# Variants of a minibinder against a hydrolase

Target hydrolase sequence: MNNKKMLDFQTIAVDFDGTLCYSKWPELGQPNHALIEYLQEWKRNGNKLILWTCRAGEALSKAVEWCREQNLEFDAVNDNLPENAKA

Starting minibinder sequence: SNNGLIKIIKKIDDIPFELDLIKDKGILDAVKEKKEPISYTRTVDGVEFEIIYEPISDDEVLITIKKLKTGSESNMRIPIN

Here is the predicted structure of the unmutated complex.
């Protein structure tokens, strides 16, 4: 087994509507507390988080701000990270 | 059950590997129900990988991505409830 991957991190992509927030589009709803807590710990462990959602414009901005109020911030929104791109 | 996760992205020996948890939902459900490992292979850029889902508890699955030629691997735990 090769342990040289200790500088590697892993990335999770997660949806917003019906996943992080039990929303009734475009209106917000109850938080999915269990998943949010898992992803908060994921980030505390040094890993990355991408929000991948069909929301755009103001609706997207509101979703991102809602997540920030839940102490959940994303490393990218509807975009990949440069370090995950093809070599 | 994958608890709403969409995908996992990781570089394995500089190869970006994407694991689509939506497409693998049936495998996750079967692992949870049968309480036994399920695996399959995939080729990415000419490199063969084995993807192994293993039940660790009622609430967690261990995912292992193994490069078949070298045995290099990466794993992570995910919630399934």
């Amino acid at each position: 087994m090769n342990n040289k991957k200790m500088l590697d991190f892993q990335t999770i992509a997660v949806d917003f509507d019906g996943t992080l927030c039990y929303s009734k589009w475009p209106e917000l709803g109850q938080p999915n507390h269990a998943l949010i807590e898992y992803l908060q710990e994921w980030k505390r462990n040094g890993n990355k988080l991408i929000l991948w959602t069909c929301r755009a414009g103001e609706a997207l901005s509101k979703a991102v701000e809602w997540c920030r109020e839940q102490n959940l911030e994303f490393d990218a929104v509807n975009d990949n990270l440069p370090e995950n791109a093809k070599a | 059950s994958n608890n709403g996760l969409i995908k996992i992205i990781k570089k394995i020996d500089d190869i970006p590997f994407e694991l689509d948890l939506i497409k693998d939902k049936g495998i996750l459900d079967a692992v949870k129900e049968k309480k036994e490992p399920i695996s399959y292979t995939r080729t990415v850029d000419g490199v063969e990988f084995e993807i192994i889902y293993e039940p660790i508890s009622d609430d967690e699955v261990l995912i292992t991505i193994k490069k078949l030629k070298t045995g290099s691997e990466s794993n992570m735990r995910i919630p399934i409830n």

All structures and effects on binding below are computed predictions, not measurements.

## 1. K10R and M76S

Is predicted binding diminished in the binder's K10R/M76S variant?

Result: Yes, greatly. In the starting design, binder K10 lies against target Q10, and binder M76 contacts target Q10, I12 and W42. The variant cannot be placed reliably on the target. Serine probably leaves a hydrophobic patch uncovered, although the arginine may also contribute. The starting design remains the current lead.

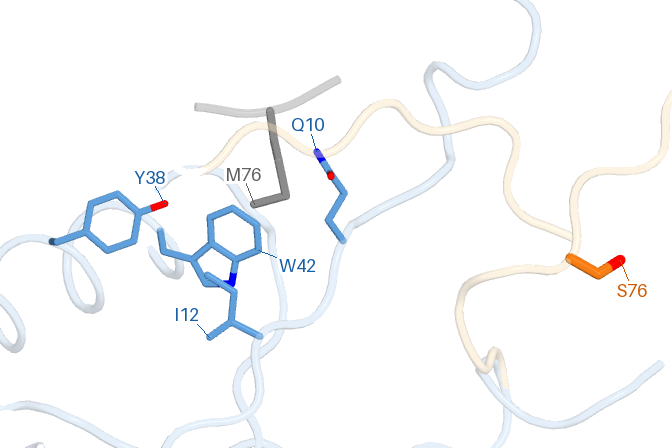
M76S overlaid on the earlier pose, with the old side chain gray, the new one orange, and target Q10, I12, Y38 and W42 blue. Throughout, dashed lines are the polar contacts of just the one model drawn; the text counts only contacts that most of the models share.

## 2. E73S

True or false: would the E73S variant outperform the current lead in modelled binding?

Result: True, it would. Neither glutamate nor serine at this binder strand position keeps a steady contact with the target, so the contacts do not explain the gain. E73S is carried forward.

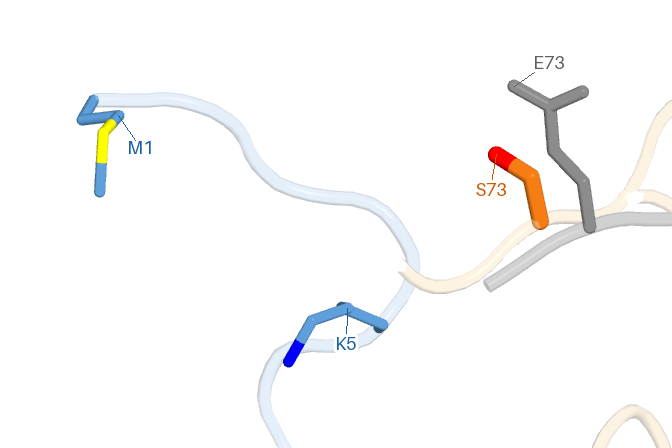
E73S with target M1 and K5.

## 3. D14G and R77L

Do D14G and R77L cost us anything in predicted binding?

Result: No, they bring a predicted gain. Binder loop position 14 has no lasting target contact before or after. Binder strand position 77 hydrogen-bonds to target Y38 through its backbone, which leucine does just as arginine did. These contacts reveal neither the cause nor which change matters. Both join the current lead.

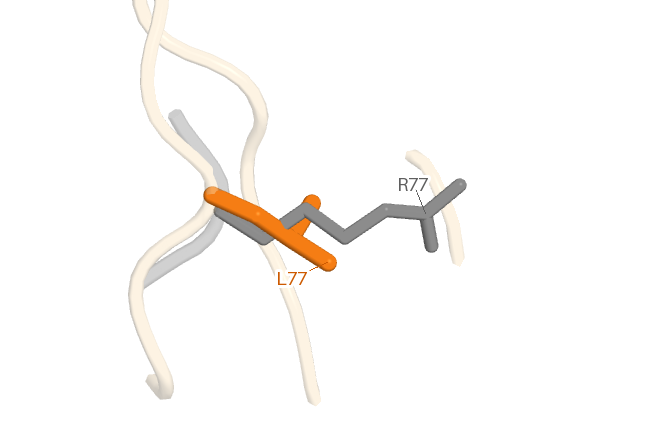
R77L, with no target residue near enough to draw.

## 4. K11M

Which label fits the K11M variant's expected binding: gain, loss or neutral?

Result: Loss, and a large one. Binder K11, on the first strand, hydrogen-bonds to the backbone of target E83 and A85 and rests against target N84. With methionine, no dependable arrangement emerges. Losing the amino group that donates those bonds plausibly hurts in this particular sequence. The current lead stands.

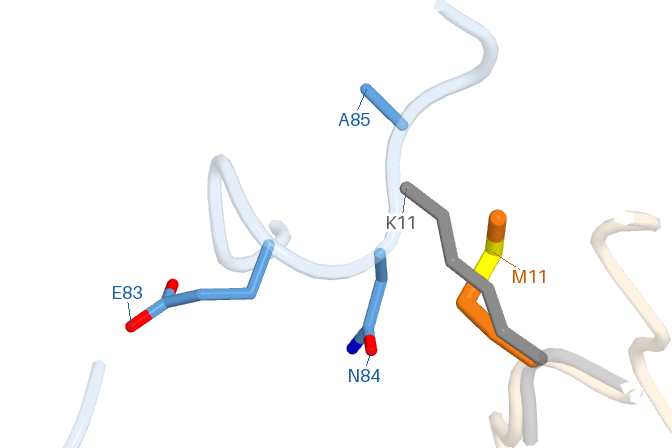
K11M overlaid on the earlier pose, with target E83, N84 and A85.

## 5. D45K and E48D

Do D45K and E48D damage computed binding?

Result: They do; predicted binding suffers. Binder loop residue D45 forms a salt bridge with target K86, whereas K45 only grazes target A87. Binder position 48 has no steady contact either way. Elsewhere, binder K10 trades its salt bridge with target D8 for a hydrogen bond to that residue's backbone, and binder K11 and P16 lose contacts with target A85 and K86, respectively. Charge reversal near K86 is a likely cause, though it is not tested alone. Neither change is kept.

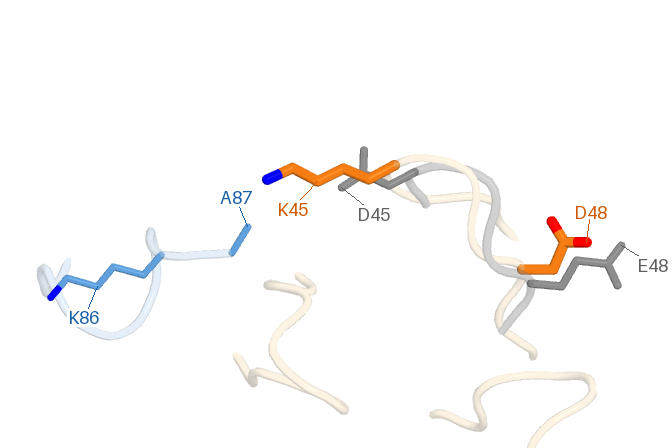
D45K and E48D with target K86 and A87.

## 6. G4I

Is modelled binding diminished in the G4I variant?

Result: Yes, sharply. Binder G4, in a loop, only brushes target V14, D15 and T19. Isoleucine reaches target L35, but binder L5 loses target V14 and binder I6 loses target W52. The bulkier, less flexible residue seems to gain its hydrophobic contact at its neighbours' expense. Glycine stays.

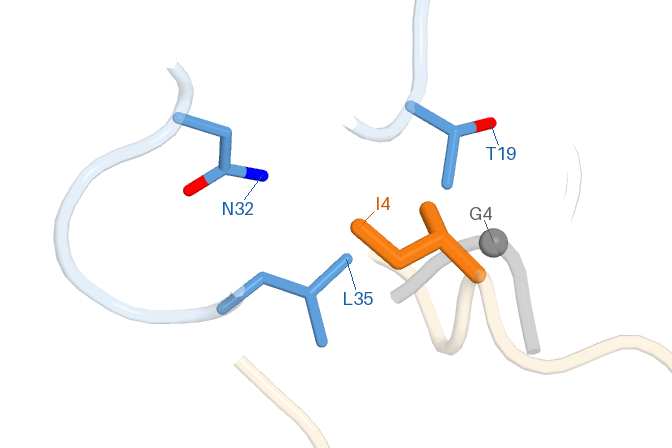
G4I with target T19, N32 and L35.

## 7. K7I

True or false: would the K7I variant beat the current lead in predicted binding?

Result: False, it would fall far short. Binder K7 pairs backbone to backbone with target strand residue A13, and the variant has no convincing placement. Isoleucine could in principle make the same bond, so that contact alone does not explain the loss. Lysine is retained.

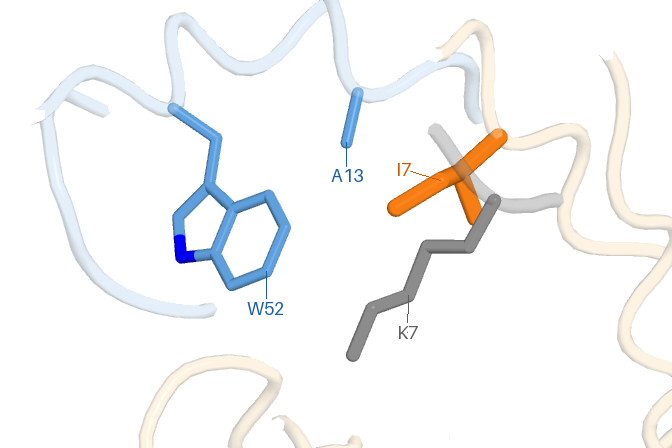
K7I with target A13 and W52.

## 8. I6R and M76Q

Do I6R and M76Q cost us any expected binding?

Result: Yes, the predicted loss is large. Binder I6 pairs with the backbone of target A13 and nestles against target A13, V14, D15 and W52. Binder M76 contacts target Q10 and W42. The variant finds no reliable pose. Charged or polar replacements probably suit these largely nonpolar contacts poorly, but their separate effects are unknown. Both are dropped.

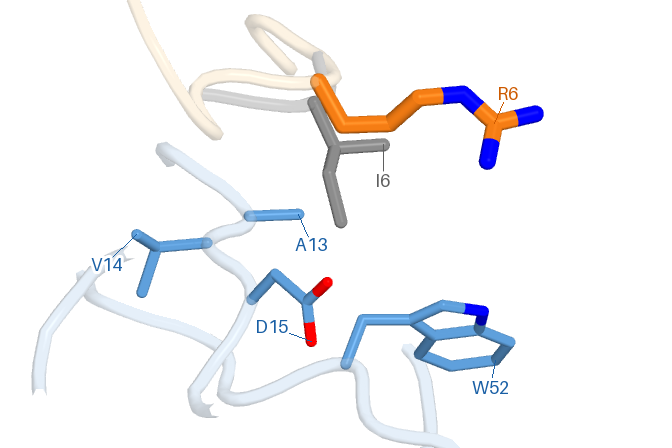
I6R overlaid on the earlier pose, with target A13, V14, D15 and W52.

## 9. P79R

Is the P79R variant a gain, a loss or neutral for computed binding?

Result: A heavy loss. Binder P79, on the last strand, sits against Y38 of a target helix; with arginine, the binder's placement becomes uncertain. Proline's compact ring often stacks well on aromatic side chains, a fit that a long, charged residue presumably cannot reproduce. Proline stays.

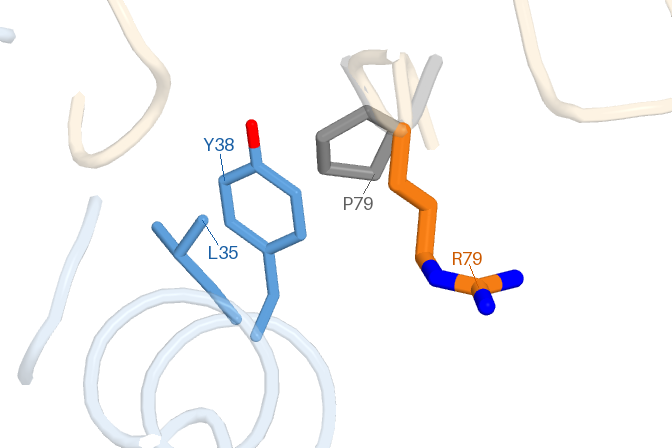
P79R overlaid on the earlier pose, with target L35 and Y38.

## 10. L5E and L77F

Do L5E and L77F damage modelled binding?

Result: They do, severely. Binder loop residue L5 covers target I12 and V14, while the backbone of binder L77 bonds to target Y38. No trustworthy complex is predicted for the variant. A carboxylate facing two hydrophobic residues is the more obvious problem, although phenylalanine's bulk could also matter. The current lead is unchanged.

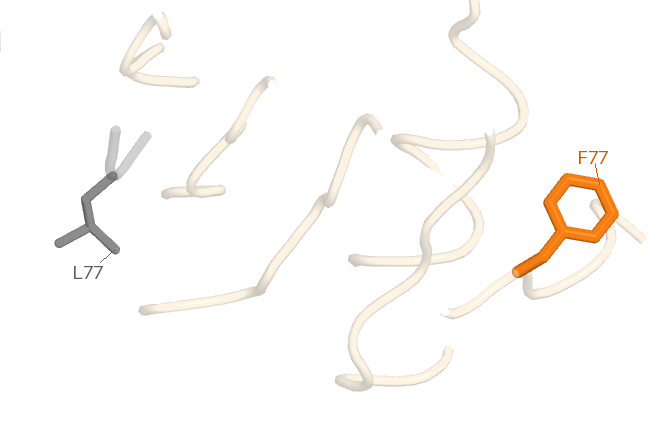
L77F overlaid on the earlier pose, with no target residue near enough to draw.

## 11. K11M and S73E

True or false: would the K11M/S73E variant outperform the current lead in predicted binding?

Result: True, it would. Binder M11 gives up lysine's hydrogen bonds to target E83 and A85 and instead lies against target N84 and A85. Binder position 73, now back to glutamate, still has no steady target contact.

Only S73E separates this variant from variant 4, so glutamate helps when M11 is present, even though serine is favoured in variant 2. The two positions appear to depend on each other in a way the contacts do not explain. Both changes enter the current lead.

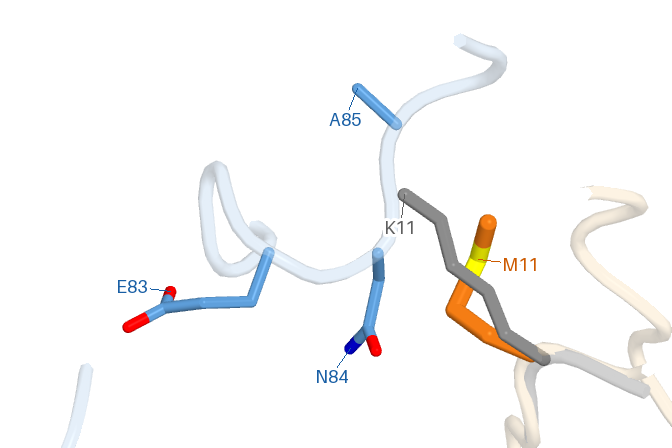
K11M with target E83, N84 and A85.

## 12. D45S and P79D

Do D45S and P79D cost us anything in computed binding?

Result: Yes, a great deal. The changes remove the binder carboxylate that pairs with target K86 and the ring that meets target Y38, leaving no dependable pose. Variant 9 suggests that losing proline could be enough, but D45S may add to the harm. Neither is adopted.

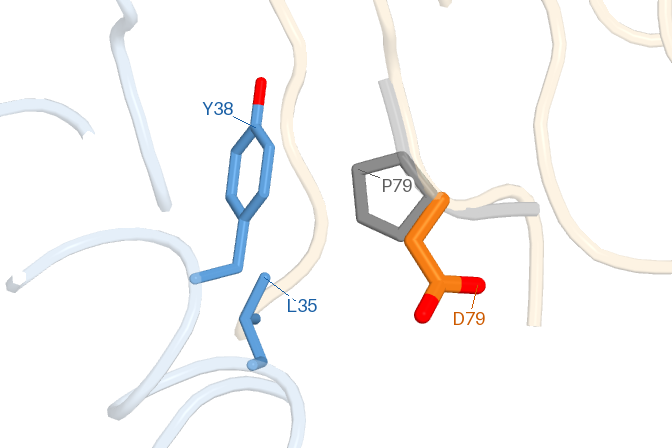
P79D overlaid on the earlier pose, with target L35 and Y38.

## 13. K10G and M11K

Which label fits the K10G/M11K variant's predicted binding: gain, loss or neutral?

Result: Loss, by a wide margin. Binder K10 makes a salt bridge with target D8, bonds to the backbone of target F9 and leans on target Q10; glycine scarcely reaches any of them. The binder shifts, and its position 11 leaves target N84 and A85 to pair with the backbone of target D8. Binder S74 gains contact with target L7, but binder D45 loses target K86, and binder N75 and M76 lose target Q10.

Removing the K10 side chain may free the strand to slide, though the two changes are not separated here. The current lead stands.

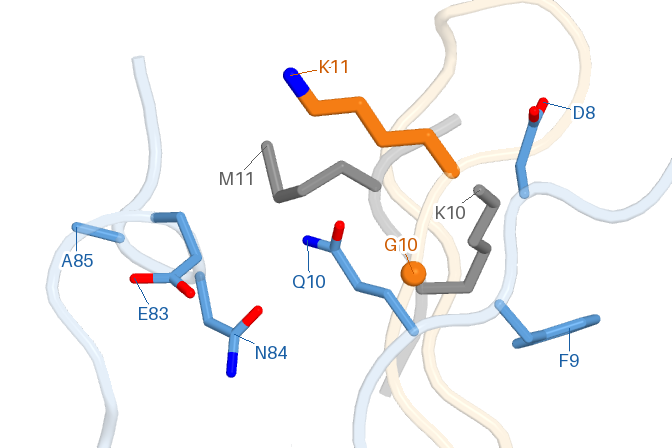
M11K and K10G with target D8, F9, Q10, E83, N84 and A85.

## 14. D45S and N75Y

Do D45S and N75Y damage expected binding?

Result: They do; predicted binding suffers badly. In the current lead, binder D45 pairs with target K86 and the backbone of binder N75 bonds to target Q10. The variant cannot be positioned with confidence. The missing charge, crowding by tyrosine, or both could be responsible. Neither change is kept.

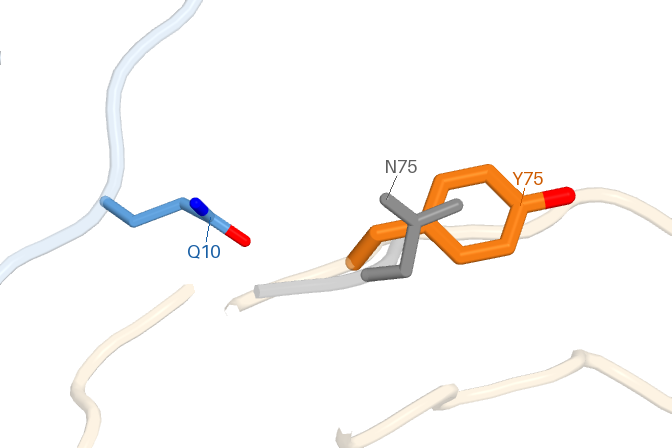
N75Y overlaid on the earlier pose, with target Q10.

## 15. L5V and I9T

Do L5V and I9T impair modelled binding?

Result: They do, greatly. Binder L5 contacts target I12 and V14, while binder I9 pairs with the backbone of target T11 and touches target N84. The variant has no reliable placement. Valine shortens one hydrophobic side chain and threonine makes the other smaller and more polar, so either might loosen the fit. Both are discarded.

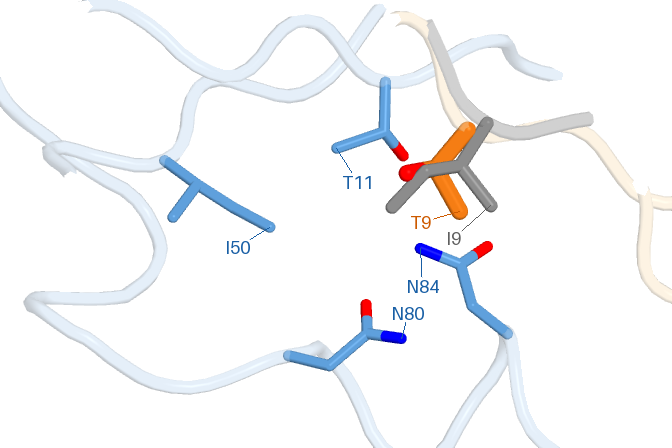
I9T overlaid on the earlier pose, with target T11, I50, N80 and N84.

## 16. I9V

Is predicted binding diminished in the I9V variant?

Result: Yes, steeply. Binder V9 keeps the backbone bond to target T11 and the contact with target N84, yet the pose moves. Binder K10 loses its bond to target F9, and binder M11 loses target N84 and A85. Isoleucine's one extra carbon apparently helps seat this part of the strand. Isoleucine stays.

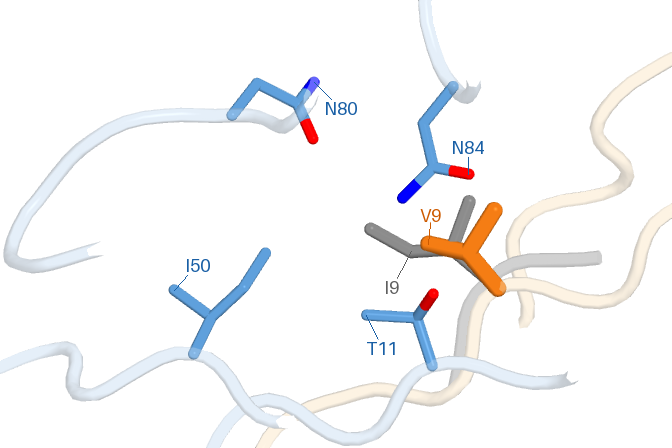
I9V with target T11, I50, N80 and N84.

## What this target wants from a binder

The best design is variant 11, which differs from the start by K11M, D14G and R77L. It has a confidently modelled interface and is predicted to bind far better than the start.

Its sequence: SNNGLIKIIKMIDGIPFELDLIKDKGILDAVKEKKEPISYTRTVDGVEFEIIYEPISDDEVLITIKKLKTGSESNMLIPIN

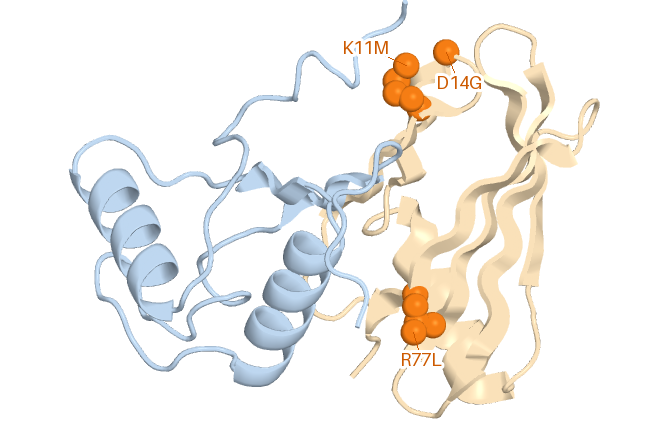
The final complex, with the target pale blue, the binder pale orange, and side chains that differ from the start as orange spheres.

The predictions favour a binder strand whose backbone pairs with target A13 through positions 6 and 7, and with target T11 through position 9. Along this stretch of the binder they favour glycine at 4, hydrophobic leucine and isoleucine at 5 and 6, lysine at 7, and the full bulk of isoleucine at 9.

Binder K10 and D45 supply charges opposite to target D8 and K86. On the binder's last strand, nonpolar M76 and P79 meet target W42 and Y38, while S74 and the backbones of N75 and L77 provide hydrogen bonds to target Q10 or Y38. Methionine at binder position 11 is favoured alongside E73, but not alongside S73.

The predictions argue against a bulky branched residue at binder position 4, isoleucine at 7, a smaller side chain at 9 and a charge at 79. With less certainty, because those changes come in pairs, they also argue against polar residues at 5, 6 and 76, and against removing the charges at 10 and 45.